# Substitutions in a minibinder for CheW

The target is the purine-binding chemotaxis protein CheW, from Betaproteobacteria.

Target sequence: MAEFKPRGLVVWTLGPLRCALRVGVVERVVPAMELTPLPHAPGSVSGIVNVQGRVIAVIDMRARFGLPERDLQLGDQMLLAHTARRWIGFFVDAVQGVVDEPDQAMVPASDIGAPMSSIAGVVKLADGLILIQDLDRLLSGDEELDLDAALAEHES

Starting binder: GAKEKFEKILEEFRKTGDVKLFFELLDEVYTDYMRKGKLTPEFFKAFEEVLEAFVDVAEERRRRQ

In silico complex, binder last:
């Protein structure tokens, strides 16, 4: 963006974890909704939703972090965001709001196995720690190919 | 336990400043505990503590530059 990039972190919770995304990749936050199964999707994909005509794959973030399975509850929210490749969604326990991104150095994550491979940075605020996520690291190349195939099958 | 393993990882980071190695070792411990079904409240407390300490050490190292 030539003039301004949105600054800020959208903070959300998932079990004991506090995570964030840079506001520029977040499309919207919606109430959690039922998923449609997506046959042959990679295991990291919980299913799909249709939002205003757009089919969006929903990633199982709890499984990624090894958190216990949890049935959908009233009050759960879904983040809709974009990666370099596509829109994705994932359920969160709650969106806590938007905070300013601190000026302190962001610590780049290394390429390591899940669950830590998606961490783009760690930020310490007065009220605790936040794990900044890089959504481009959620799916492996093989998972991206499997998802592409499953979505193509769904559309046919 | 997890706290002792995390303290060793942090101590190595204090000595080397190697961010990539820190997260590689951190992920190994996390994955091991996840596979064993030991992601307990105590584990997450230790996990948060080591990451908070990591941020402090990283900032201290940057200021010394």
């Amino acid at each position: 963006m030539a003039e301004f990039k949105p600054r800020g972190l959208v903070v959300w919770t998932l079990g004991p974890l506090r995570c964030a995304l840079r506001v520029g990749v977040v499309e919207r936050v919606v109430p959690a909704m039922e998923l449609t199964p997506l046959p042959h999707a990679p295991g990291s994909v919980s299913g799909i939703v249709n939002v205003q005509g757009r089919v969006i794959a929903v990633i199982d973030m709890r499984a990624r972090f090894g958190l216990p399975e949890r049935d959908l509850q009233l009050g759960d929210q879904m983040l809709l965001a974009h990666t370099a490749r596509r829109w994705i969604g994932f359920f969160v326990d709650a969106v806590q709001g938007v905070v300013d991104e601190p000026d302190q150095a962001m610590v780049p994550a290394s390429d390591i196995g899940a669950p830590m491979s998606s961490i783009a940075g760690v930020v310490k605020l007065a009220d605790g720690l936040i794990l900044i996520q890089d959504l481009d690291r959620l799916l492996s190349g093989d998972e991206e190919l499997d998802l592409d195939a499953a979505l193509a099958e769904h559309e046919s | 336990g997890a706290k002792e393993k995390f303290e060793k990882i942090l101590e190595e980071f204090r000595k080397t400043g190697d961010v990539k190695l820190f997260f590689e070792l951190l992920d190994e411990v996390y994955t091991d505990y996840m596979r064993k079904g030991k992601l307990t409240p105590e584990f997450f407390k230790a996990f948060e503590e080591v990451l908070e300490a990591f941020v402090d050490v990283a900032e201290e190292r940057r200021r010394r530059q």

All structures and binding changes here are computed predictions, not lab measurements.

## 1. Binder positions 24 and 51

What do E to L at position 24 and L to R at position 51 do to the strength of the complex?

Result: They are predicted to weaken it greatly, and the starting design remains the parent. Binder E24 has no lasting contact, while L51 rests against target V122 and L129. The variant cannot be placed reliably, but a charged arginine on that nonpolar patch is the likelier problem.

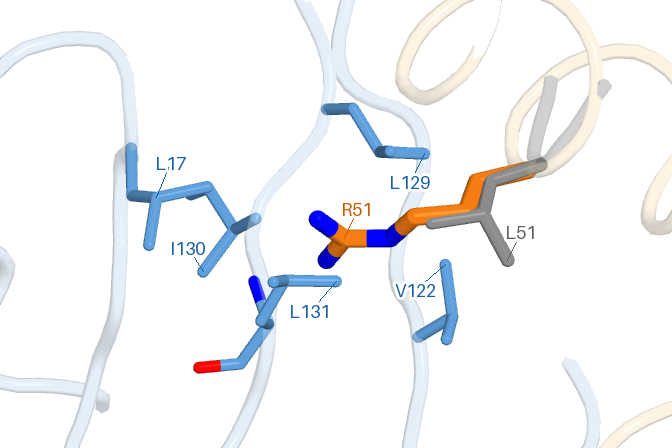
L to R at position 51, overlaid on the parent's pose near target V122 and L129, with the old side chain gray, the new one orange and target residues blue. The close-ups each come from a single predicted structure, whose polar contacts are dashed; the text follows the consensus of the predictions, so the two can differ.

## 2. Binder positions 26 and 34

Does binding go up, go down or stay flat with L to A at position 26 and M to Q at position 34?

Result: Far down, in the prediction. Binder L26 grazes target M116, and M34 lies against target G66. The substitutions remove nonpolar surface, but without a trustworthy bound structure, neither can be singled out.

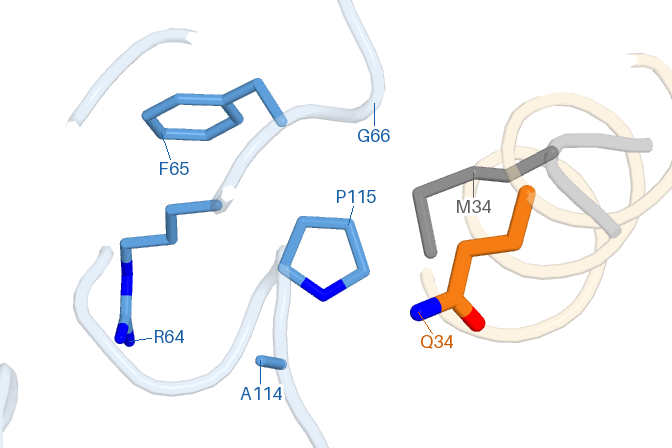
M to Q at position 34, overlaid on the parent's pose near target G66 and P115.

## 3. Binder positions 20 and 54

Is binding increased, decreased or unchanged by K to Q at position 20 and F to R at position 54?

Result: Sharply decreased, as modelled, leaving the binder's placement uncertain. Its K20 makes no persistent contact, whereas F54 covers target V107. Trading that ring for a charge plausibly spoils a hydrophobic contact.

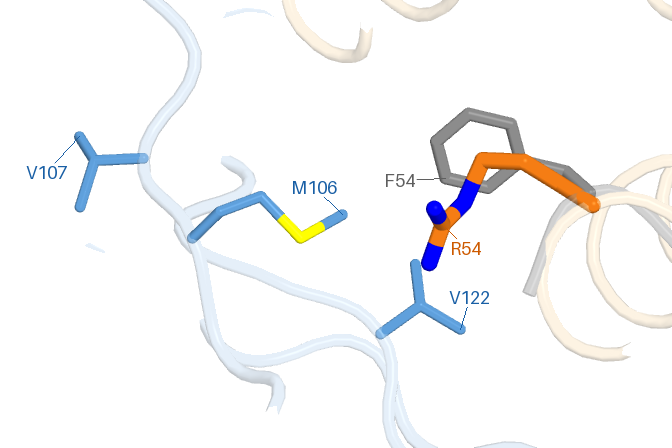
F to R at position 54, with target M106, V107 and V122.

## 4. Binder positions 27 and 31

If the binder carries D to A at position 27 and T to V at position 31, does binding get stronger?

Result: No, predicted binding stays about the same, so the parent stands. Binder A27 still touches target M116 but loses the aspartate's hydrogen bond to its backbone. Binder V31, like the threonine, only brushes the target's loop around P115. Binder L26 settles against M116, so the hydrogen bond may be dispensable or compensated.

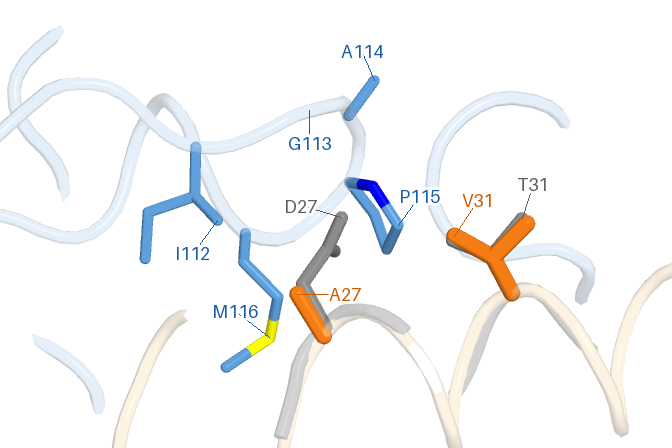
D to A at position 27 and T to V at position 31, with target A114, P115 and M116.

## 5. Binder positions 30 and 31

What do Y to I at position 30 and T to V at position 31 do to the complex?

Result: They weaken it severely in the model, and no dependable pose emerges. Binder Y30 hydrogen-bonds to the backbone of target F65 and nestles among F65, P115 and M116. Isoleucine lacks both ring and hydroxyl. Since variant 4 tolerates V31, suspicion falls on losing the tyrosine.

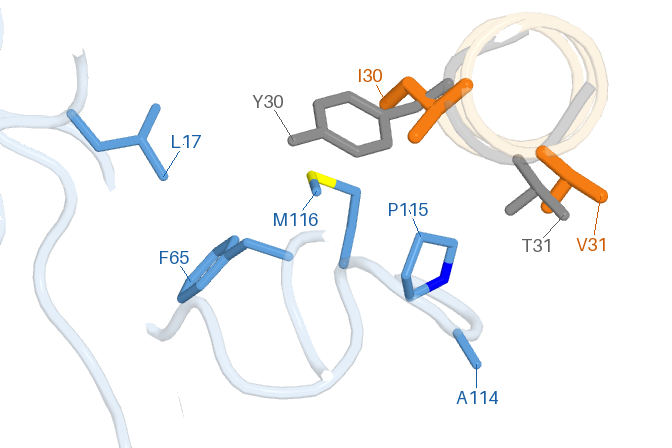
Y to I at position 30 and T to V at position 31, with target F65, P115 and M116.

## 6. Binder positions 52 and 59

Up, down or flat: where does binding go with E to Q at position 52 and E to P at position 59?

Result: Steeply down, by prediction, with no clear bound arrangement. Binder E52 lies against target K124 and L129, while E59 skims target Q104. Both sit in the binder's third helix, which proline could disrupt, though removing a negative charge beside K124 may also matter.

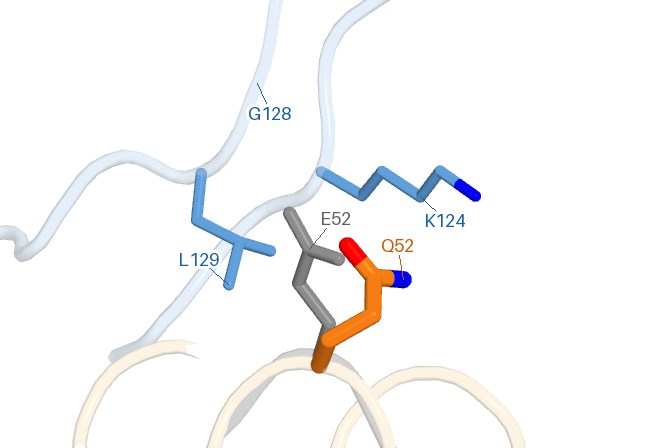
E to Q at position 52, with target K124, G128 and L129.

## 7. Binder positions 30 and 54

Do Y to L at position 30 and F to H at position 54 leave binding increased, decreased or unchanged?

Result: Heavily decreased, as computed, and the pose is again unresolved. Leucine cannot make binder Y30's hydrogen bond to target F65, and histidine offers target V107 a more polar partner than phenylalanine does. Either could contribute.

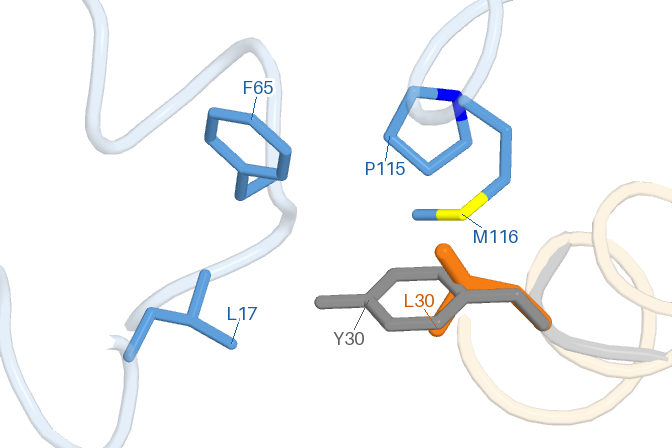
Y to L at position 30, overlaid on the parent's pose near target F65, P115 and M116.

## 8. Binder positions 26 and 27

Would L to V at position 26 and D to S at position 27 make binding stronger?

Result: Yes, it is predicted to strengthen, and this variant becomes the parent. Binder V26 sits against target M116, which leucine only grazed. Binder S27 also touches M116, but its hydrogen bond goes to the backbone of target G113 instead of M116.

Elsewhere, binder K20 and F23 gain contact with target A109 and M116 respectively, while binder Y30 loses target M116 and binder L51 loses target V122. The smaller side chains may let the second helix sit better along the target's loop.

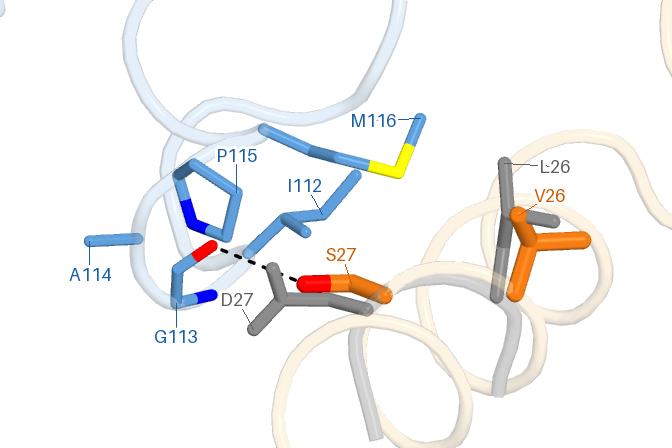
L to V at position 26 and D to S at position 27, with target G113 and M116.

## 9. Binder positions 31 and 48

What do T to S at position 31 and E to I at position 48 do to the strength of the complex?

Result: They strengthen the modelled complex, and both carry forward. Binder S31 keeps the hydrogen bond that T31 makes to the backbone of target A114 in this parent. Binder I48 meets target L129 as glutamate did, but is a more natural partner for leucine.

Binder Y30 also regains target M116 and binder M34 reaches target P115, while other contacts come and go around target M106 to A109. The gain cannot be assigned to one substitution.

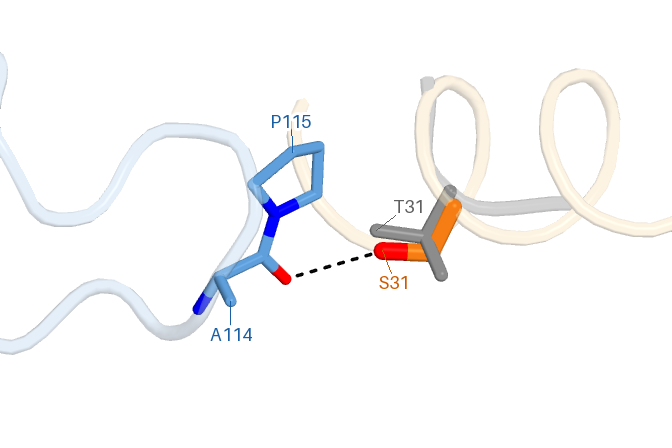
T to S at position 31, with target A114 and P115.

## 10. Binder positions 57 and 58

Is binding up, down or flat with V to A at position 57 and A to V at position 58?

Result: Up, in the prediction, making this the new parent. Position 57 has no lasting target contact either way. At binder position 58, valine offers target V107 more nonpolar surface than alanine. That may explain the gain, though alanine at 57 could also favor the helix.

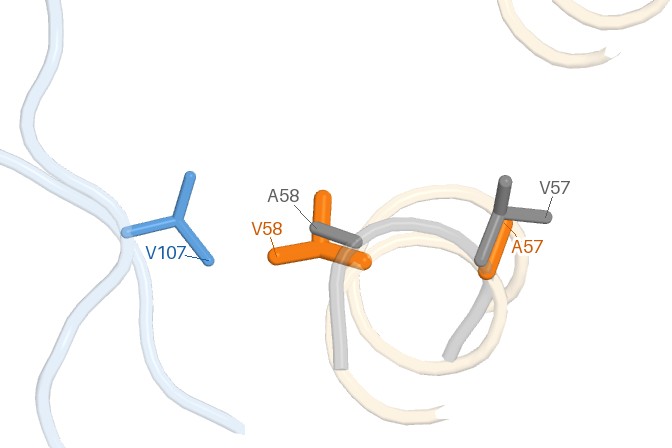
V to A at position 57 and A to V at position 58, with target V107.

## 11. Binder positions 52 and 59

Is binding increased, decreased or unchanged by E to D at position 52 and E to Y at position 59?

Result: Essentially unchanged in the model, so neither is kept. Binder D52 forms a salt bridge with target K124 but gives up target L129, as does binder I48. Binder Y59 leans on target Q104, which glutamate only skimmed, and hydrogen-bonds to the backbone of target A105. Gains and losses may cancel.

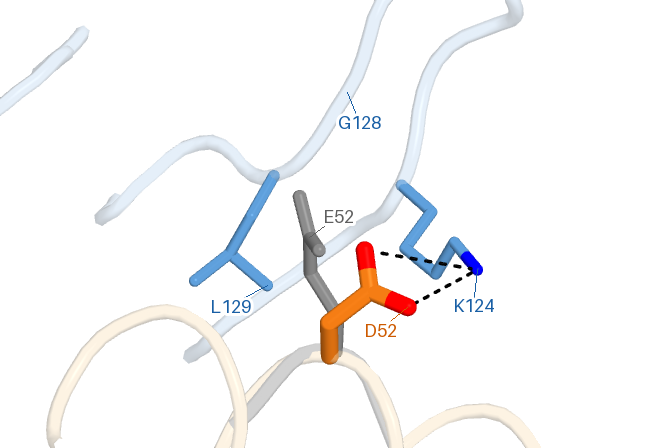
E to D at position 52, with target K124, G128 and L129.

## 12. Binder positions 30 and 51

If the binder carries Y to L at position 30 and L to V at position 51, does it bind more strongly?

Result: No, it is expected to bind much more weakly. Binder L30 keeps target P115 and M116 but loses F65, hydrogen bond included. Binder V51 retains target L129 and adds V122. Binder E52 gains a hydrogen bond to L129's backbone, while binder V26 and F47 lose target M116 and L17 respectively. Given variants 5 and 7, the missing tyrosine is the likelier cause.

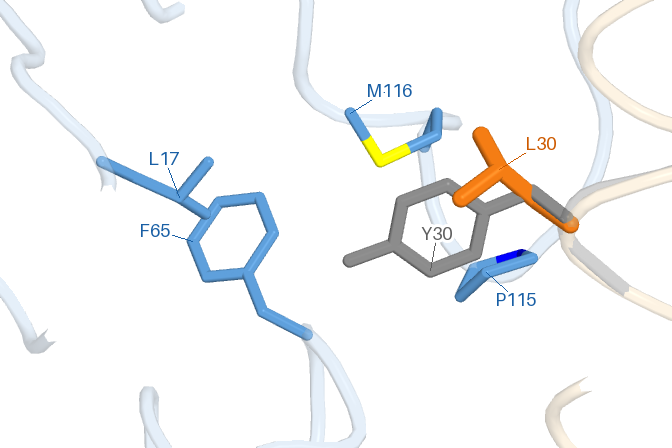
Y to L at position 30, with target F65, P115 and M116.

## 13. Binder positions 54 and 59

What do F to L at position 54 and E to R at position 59 do to the complex?

Result: Nothing notable for predicted binding, and the parent stays. Binder L54 holds target V107 but loses V122, while binder R59 adds a hydrogen bond to target Q104. Set beside the arginine and histidine variants, this suggests that nonpolar character matters more than a ring at position 54.

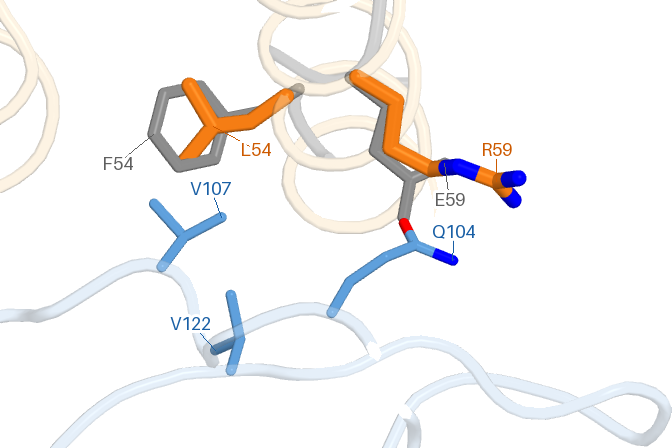
F to L at position 54 and E to R at position 59, with target Q104, V107 and V122.

## 14. Binder positions 23 and 56

Up, down or flat: how do F to Y at position 23 and D to N at position 56 affect binding?

Result: Flat, as computed, so neither carries forward. Binder Y23 keeps target A109, I112 and V122, adds V107 and P108, and hydrogen-bonds to V107's backbone. Binder N56 turns the salt bridge with target K124 into a hydrogen bond, possibly offsetting those additions.

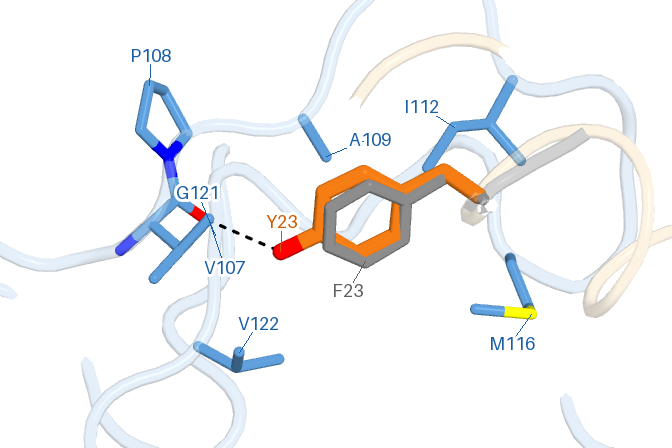
F to Y at position 23, with target V107, P108, A109, I112 and V122.

## 15. Binder positions 34 and 62

Do M to Q at position 34 and R to E at position 62 leave binding increased, decreased or unchanged?

Result: About unchanged, by prediction, and the parent is retained. Binder Q34 lies against target G66 and P115 as methionine does, and E62 drops only faint contacts with target A105 to V107. This points toward alanine at position 26 as variant 2's problem, although the parents differ.

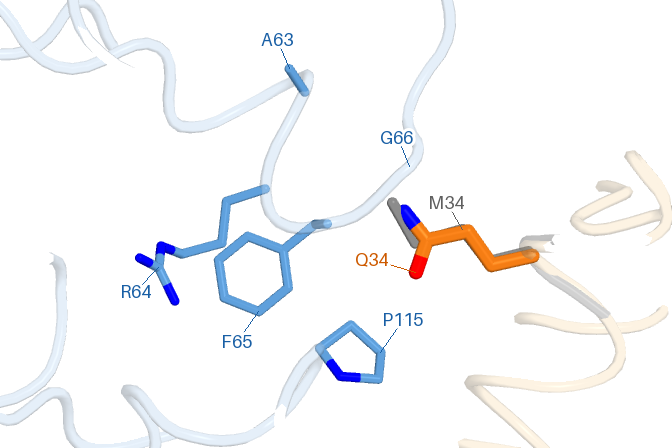
M to Q at position 34, with target G66 and P115.

## 16. Binder positions 30 and 56

Would Y to H at position 30 and D to N at position 56 strengthen binding?

Result: No, predicted binding weakens instead. Binder H30 keeps the hydrogen bond to target F65 and the contact with P115, but no longer nestles against F65 or M116. Binder N56 again hydrogen-bonds to target K124. Binder I48 takes over target L17 from binder F44, and binder E52 loses K124. Since variant 14 tolerates N56, histidine's smaller, more polar ring is the likelier cause.

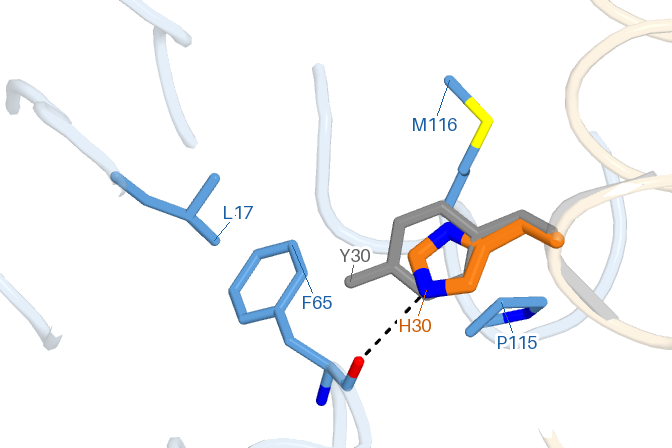
Y to H at position 30, with target F65, P115 and M116.

## What this target wants

The best design is variant 10, which carries V26, S27, S31, I48, A57 and V58. It has a confidently modelled interface and is predicted to bind far better than the start.

Final binder: GAKEKFEKILEEFRKTGDVKLFFELVSEVYSDYMRKGKLTPEFFKAFIEVLEAFVDAVEERRRRQ

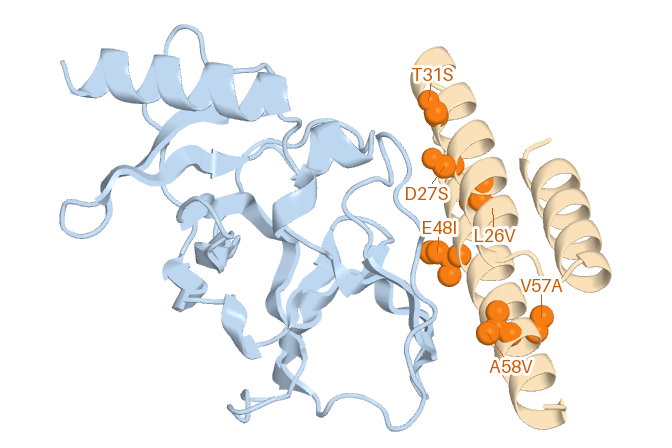
The final complex, with the target pale blue, the binder pale orange and the substituted side chains as orange spheres.

On the binder's second helix, the predictions favor tyrosine at position 30, which combines a hydrogen bond to target F65's backbone with broad contact across F65, P115 and M116. Every variant replacing it fares worse in the model, though each has a second substitution. They also favor an aromatic at 23, valine at 26 against target M116, and serines at 27 and 31 beside the target's loop backbone.

On the third helix, the predictions favor a nonpolar face. Binder F44 and F47, never varied, meet the target around L17. Binder I48 and L51 cover target L129, while F54, V55 and V58 cover target V107 and V122 between them. Binder E52 and D56 flank target K124, though the salt bridge appears replaceable.

Extra polar contacts from positions 23 and 59 bring no clear predicted gain in the pairs tried. The predictions argue against arginine at 51 or 54 and proline at 59 and, less certainly, against alanine at 26 and histidine at 54.